# Recognizing the loops of a C-type lectin domain

A protein surface made largely of loops poses a problem of mixed chemistry. Nonpolar side chains lie among hydroxyls, amides and charges, so a binder must cover the former while replacing the water it strips from the latter. Here an 88-residue minibinder faced such a site on a C-type lectin domain-containing protein.

Target sequence: FADSTCPGCPDQWLGYRSSCYFFSKMKKDWSSSQDSCSAEGSHLLVISDASKMDLFKQMYTDTYWIGLRNKNGTAWTWEDGSKLNNTKVLSNSPVQHCGVLVKGVLQASSCEVPLPWICEKSLK

Starting binder: GLTEEEKKERRKDFEEDIAALITAIEISTQYAISLKKEFLEKAKAGAPIEEVEDTLRRLERISAEIAIDEKHLVKRMKEFLEFLKKYG

The two are predicted to dock like this:
């Protein structure tokens, strides 16, 4: 029992720095997407720092659910509780309350729409 | 008057808002189309009536949201047009 090696990311997950990322091929609504991440010991992607934002801006061509919501219609917050700093969510819709990443830009969509999603978890 | 910098920033805000609404409507509309097809396919296949009813309820909800977003989009387009007439 002297194995101190931390395993890498699970199969079909992409490793970057200290985190693992899963880009689903399936589509689910926002809530079910969050549940899918939780079942894997992870969460929907949170992008609360600038270097992580730059990474995801450079990598995207498709639309993905991320861990960003506007529950009350008043403020967008990340699912880890942090607020959206100087990053703009491109939406004026009074009915779209769940965050999507569209070609590297934060936007909103109806939470009921089935979309692919991104899960994130720490390697540790 | 607005300064040239203020005009440029407000123009960008209008353009981004309108583009985001168009994208949101496209996403919701594709889902609505899939629900319409799903309803018909389930009805043809004799699916349990509860499943057919659920598909219709989902379609009703997203269709109502699309209608709200389309009204909002036209309102923003009218506001942008007024801006263009004054400053453009």
């Amino acid at each position: 029992f002297a194995d101190s090696t931390c395993p890498g990311c699970p199969d079909q997950w992409l490793g970057y720095r200290s985190s693992c990322y899963f880009f689903s091929k399936m589509k689910k609504d926002w809530s079910s997407s969050q549940d899918s991440c939780s079942a894997e010991g992870s969460h929907l992607l949170v992008i609360s720092d600038a270097s992580k934002m730059d990474l995801f801006k450079q990598m995207y061509t498709d639309t993905y659910w991320i861990g960003l919501r506007n529950k009350n219609g008043t403020a967008w917050t990340w699912e880890d509780g942090s607020k959206l700093n100087n990053t703009k969510v491109l939406s004026n819709s009074p009915v779209q309350h769940c965050g999507v990443l569209v070609k590297g830009v934060l936007q909103a969509s109806s939470c009921e729409v089935p979309l692919p999603w991104i899960c994130e978890k720490s390697l540790k | 008057g607005l300064t040239e910098e203020e005009k440029k920033e407000r123009r960008k805000d209008f353009e981004e808002d309108i583009a985001a609404l168009i994208t949101a409507i496209e996403i919701s509309t594709q889902y609505a189309i899939s629900l319409k097809k799903e309803f018909l396919e389930k009805a043809k296949a004799g699916a349990p009536i509860e499943e057919v009813e659920d598909t219709l309820r989902r379609l009703e909800r997203i269709s109502a949201e699309i209608a709200i977003d389309e009204k909002h989009l036209v309102k923003r387009m009218k506001e942008f047009l007024e801006f263009l007439k004054k400053y453009g």

All structures and binding effects described here were computed, and none is an experimental finding.

On the starting binder's helix 1, D13 and E16 formed salt bridges with target K88, E16 and A20 lay against target L90, I27 met target V113, and Y31 covered target E112, V113 and P114. On helix 2, R61 paired with target E112 and I68 rested on target P94 and V95. Hydrogen bonds joined binder E65 to target S110, D69 to target S93 and Q96, and H72 to the backbone of target N92.

Each trial was built on, and compared with, the baseline, meaning the best design up to that point.

## Trial 1: I27->L/E65->H

In the I27->L/E65->H variant, the binder's predicted hold on the target was stronger. L27 traded isoleucine's packing against target V113 for light contact with T63, S109, V113 and L115. H65 preserved glutamate's contact with target V95 and hydrogen bond to S110, and also packed against that serine. A ring that can both pack and hydrogen-bond may suit this spot, although neither edit was tested alone. Both entered the baseline.

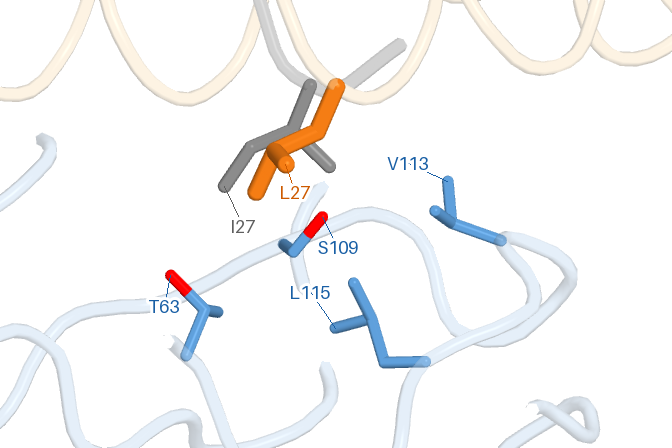
I27->L beside target T63, S109, V113 and L115, with the old side chain gray, the new one orange and target residues blue. Only one of the repeated predictions is pictured each time, with dashes for its possible hydrogen bonds; the text goes by what most predictions agree on, which may be fewer bonds.

## Trial 2: A24->L/L27->V

A24->L/L27->V was expected to weaken binding. Where A24 had grazed target S91, Q96 and A108, leucine pressed against Q107 and S109, while binder V27 settled on target L115. The binder shifted, gaining contact with target V102 but drawing its I68 away from target P94 and V95. Added bulk at position 24 may have forced the move.

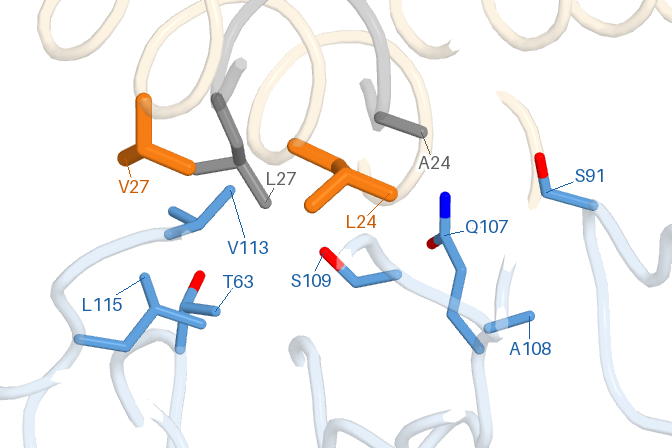
A24->L/L27->V near target Q107, S109, V113 and L115.

## Trial 3: E16->R/Y31->E

Once E16->R/Y31->E was introduced, the design became a much weaker binder in the model. R16 loosened the contact with target L90, and E31 retained only target P114 of tyrosine's partners. Repulsion may have contributed, since the edits put a positive charge near target K88 and a negative one near target E112.

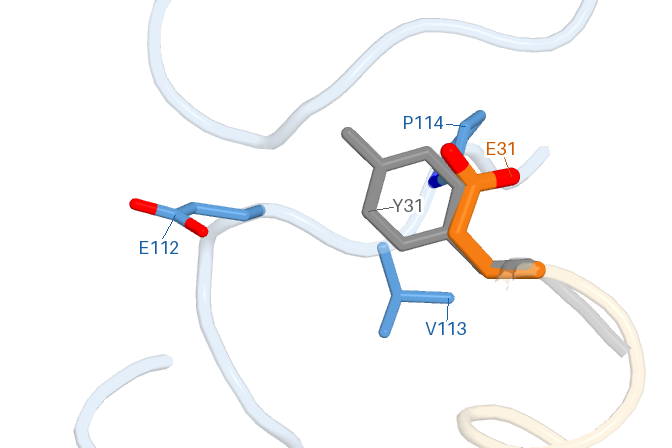
Y31->E beside target E112, V113 and P114.

## Trial 4: Y31->F/I62->S

The computed hold of the Y31->F/I62->S variant was far weaker. F31 still covered target E112, V113 and P114, whereas S62 lost isoleucine's glancing contacts with target S110 and V113. The cost could have come from the missing tyrosine hydroxyl, the loss of nonpolar bulk on helix 2, or both.

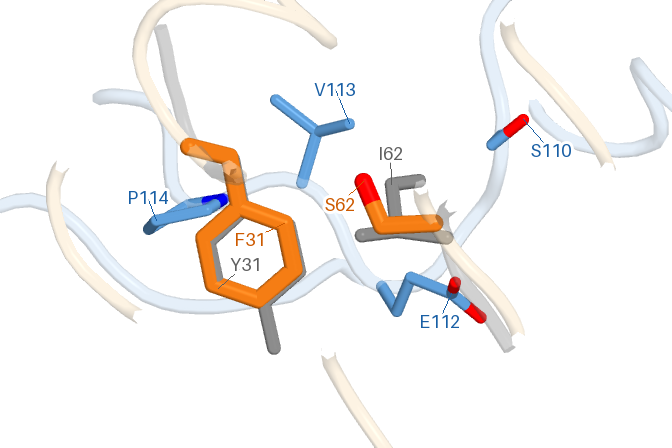
Y31->F/I62->S with target S110, E112, V113 and P114.

## Trial 5: R61->V/D69->I

The prediction for R61->V/D69->I was weaker binding. V61 gave up the salt bridge to target E112. I69 lay against target V95 and Q96 but could not reproduce aspartate's hydrogen bonds to S93 and Q96. The new packing, and a new hydrogen bond from the binder's A20 backbone to target Q107, apparently did not repay these losses.

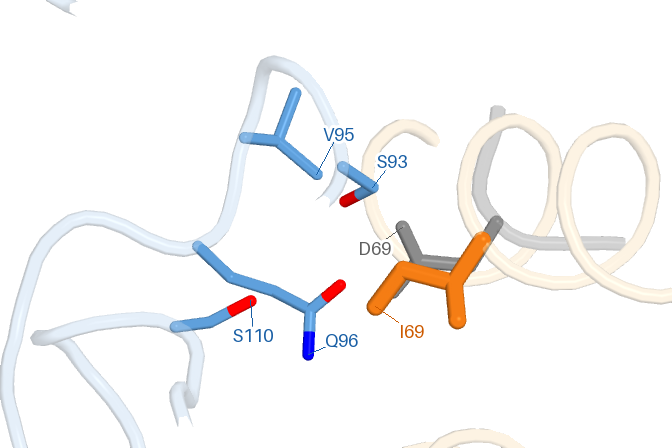
D69->I among target S93, V95, Q96 and S110.

## Trial 6: L27->V

With L27->V alone, the design became a weaker predicted binder. Valine packed against target V113 and L115, which leucine had only brushed, so the contacts did not explain the result. One possibility is that β-branched valine supported helix 1 less well than leucine.

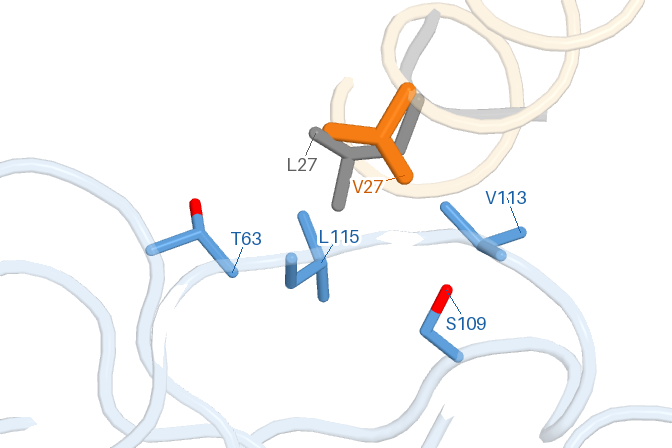
L27->V beside target T63, S109, V113 and L115.

## Trial 7: A24->Y/Y31->R

In the A24->Y/Y31->R variant, the modelled hold was much weaker. The binder could not be placed reliably, leaving its new contacts unknown. Tyrosine may have crowded the space near target S91, Q96 and A108, and arginine may have been a poor substitute for the ring over target V113 and P114.

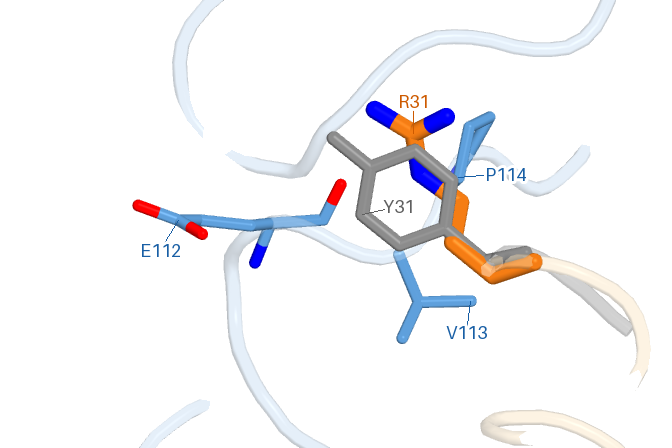
Y31->R, laid onto the baseline's pose, near target E112, V113 and P114.

## Trial 8: H72->S/R76->L

H72->S/R76->L was predicted to strengthen binding. S72 surrendered histidine's hydrogen bond to the target N92 backbone and its packing against S93, only skimming N92 and P94. L76 lightly touched target N92, where arginine had made no lasting contact. Binder D17 also gained packing against that asparagine, so the loop may have fitted better beside a smaller residue 72, although the contacts gave no clear cause. Both edits were carried forward.

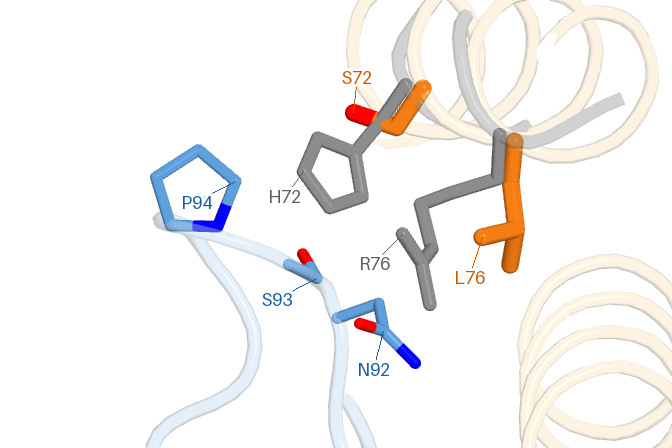
H72->S/R76->L beside target N92, S93 and P94.

## Trial 9: D17->L/A20->L

Once D17->L/A20->L was made, the design bound less tightly in the model. L17 lost aspartate's salt bridge to target K88 and its contact with N92, while L20 merely met the same target residues as alanine, L90 and Q107. The extra hydrocarbon on helix 1 seemingly found little new surface to cover.

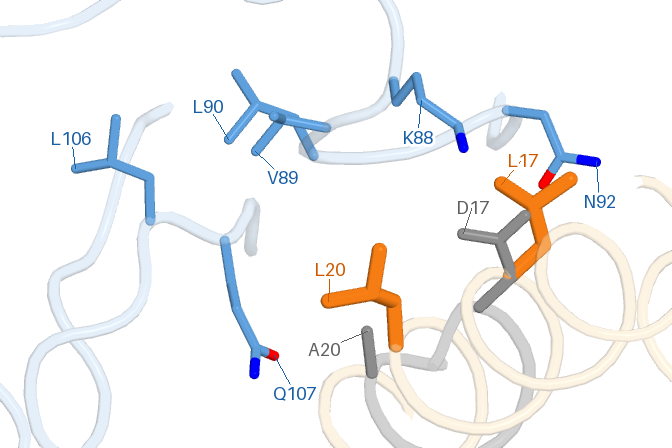
D17->L/A20->L near target K88, L90, N92 and Q107.

## Trial 10: R61->Y/H65->F

The R61->Y/H65->F variant had a far weaker predicted hold. Y61 made no stable target contact in place of the salt bridge to E112. F65 stayed against target V95 but could not hydrogen-bond to S110. Aromatic bulk appeared unable to replace this pair of polar links.

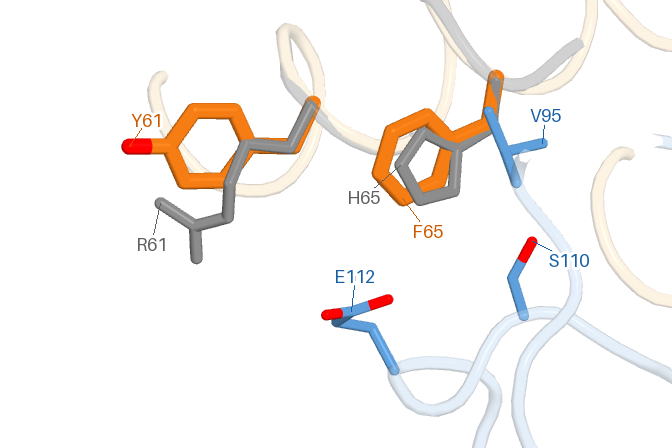
R61->Y/H65->F with target V95, S110 and E112.

## Trial 11: L21->T/I62->Y

L21->T/I62->Y was expected to weaken binding greatly, and no trustworthy complex emerged. L21 had only grazed target N92, S93 and Q96, as I62 had target S110 and V113. These nonpolar residues may have braced the binder's own helices, or tyrosine may have been too large for the gap.

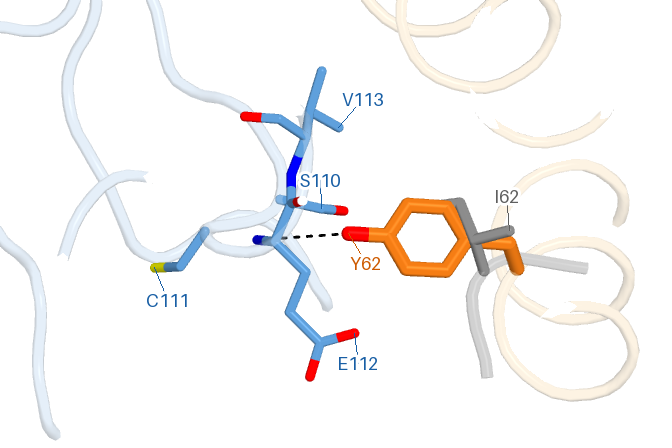
I62->Y near target S110, C111, E112 and V113.

## Trial 12: H65->M/S72->D

With H65->M/S72->D, the design became a far weaker predicted binder. Its position on the target was uncertain. Methionine would be a poor replacement in histidine's hydrogen bond to target S110, and aspartate would add charge near target N92 and P94, but either explanation remained conjecture.

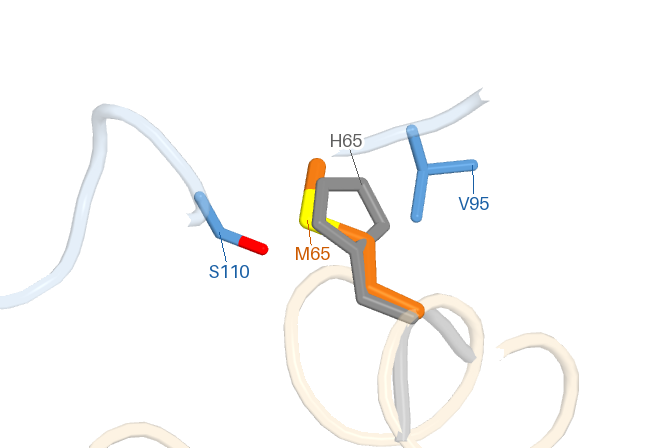
H65->M beside target V95 and S110.

## Trial 13: Y31->F/I62->V

In the Y31->F/I62->V variant, the computed hold was much weaker. F31 again kept the ring's contacts, while V62 brushed target E112 instead of S110 and V113. So large a loss with a milder edit at position 62 cast suspicion on the missing hydroxyl, but Y31->F was never isolated, and isoleucine's exact shape might matter as much.

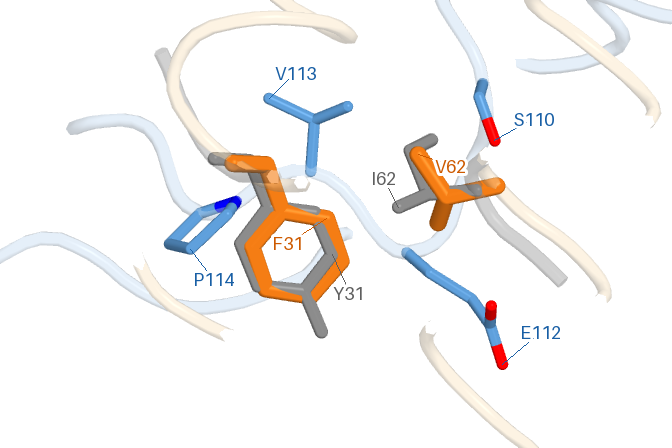
Y31->F/I62->V with target S110, E112, V113 and P114.

## Trial 14: D13->H

D13->H was predicted to leave binding about unchanged. In this baseline, aspartate made only marginal contact with target K88, and histidine did the same, suggesting a tolerant position at the rim. The baseline kept D13.

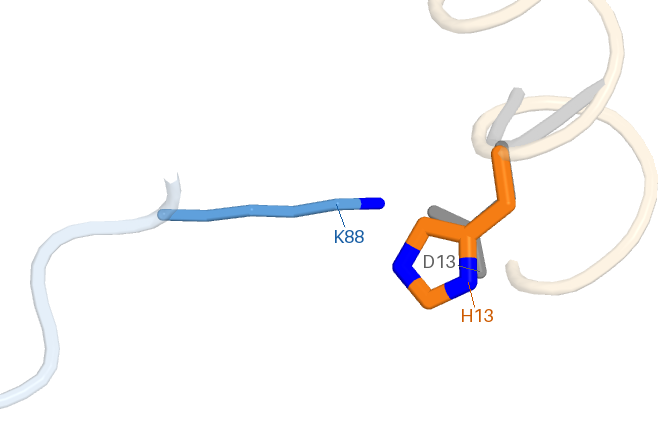
D13->H beside target K88.

## Trial 15: E16->D/S28->N

Once E16->D/S28->N was introduced, modelled binding became far weaker. D16 skimmed target L90, as glutamate had. N28 formed a hydrogen bond to target S110, which serine had only brushed, but packing was lost between binder D17 and target N92 and between binder R61 and target E112. Accommodating asparagine may have disturbed the wider fit, although the shorter acid could also have contributed.

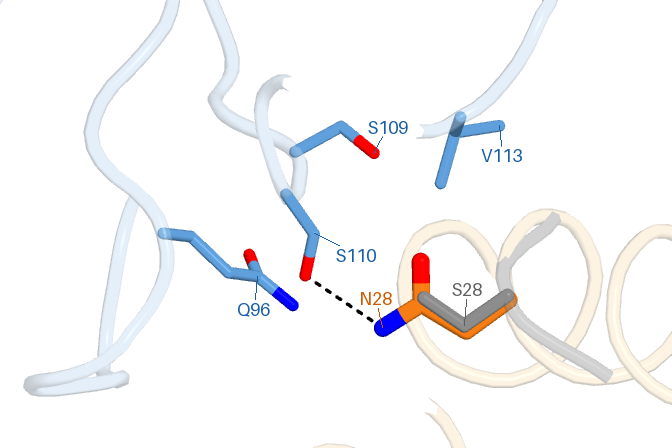
S28->N among target Q96, S109, S110 and V113.

## Trial 16: D69->H

In the D69->H variant, the predicted hold was far weaker. Histidine kept the hydrogen bond to target S93 but only packed against Q96, and binder I68 lost contact with target V95. As with isoleucine in trial 5, the likely lesson was that this loop preferred a compact carboxylate able to engage both polar partners.

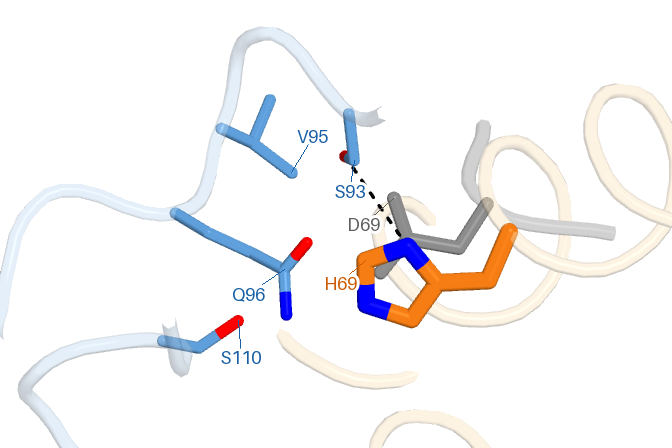
D69->H among target S93, V95, Q96 and S110.

## Trial 17: D17->Y

D17->Y was expected to strengthen binding. Tyrosine exchanged aspartate's salt bridge to target K88 and contact with N92 for packing across K88, L90 and S91. Binder E16 meanwhile paired with target K88 and packed against L90. The broad ring apparently covered surface that leucine had missed in trial 9, while its neighbour satisfied the charge. The edit was kept.

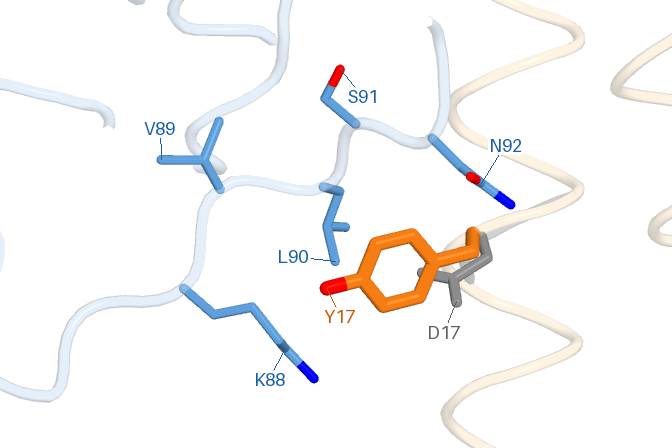
D17->Y beside target K88, L90, S91 and N92.

## The resulting design

The best design carried I27->L/E65->H, H72->S/R76->L and D17->Y. It had a confidently modelled interface and was predicted to bind far better than the start.

Final sequence: GLTEEEKKERRKDFEEYIAALITAIELSTQYAISLKKEFLEKAKAGAPIEEVEDTLRRLERISAHIAIDEKSLVKLMKEFLEFLKKYG

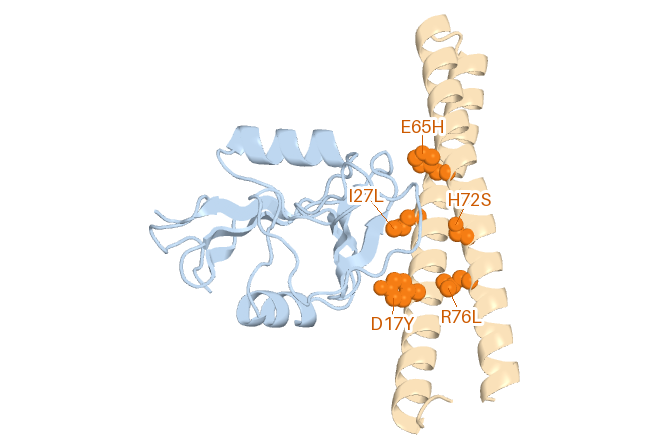
The whole final complex, with the target pale blue, the binder pale orange and side chains that differ from the start as orange spheres.

## What this target wants from a binder

On helix 1, the predictions favored a tyrosine at each end of the site: Y17 over target K88, L90 and S91, supported by acidic E16, and Y31 over target E112, V113 and P114. Between them, they favored leucine at 27 and small residues at 20, 24 and 28, although those three were changed only in paired edits.

On helix 2, they favored matched polar groups: R61 for target E112, H65 for target S110, and D69 for target S93 and Q96. Nonpolar I68 covered target P94 and V95, and the S72/L76 pair was preferred near target N92.

The predictions argued against trading those polar links for hydrocarbon, enlarging D69, or altering Y31 and I62 together. They also advised against judging a side chain by its own contacts alone, since several that touched the target more closely belonged to weaker predicted binders.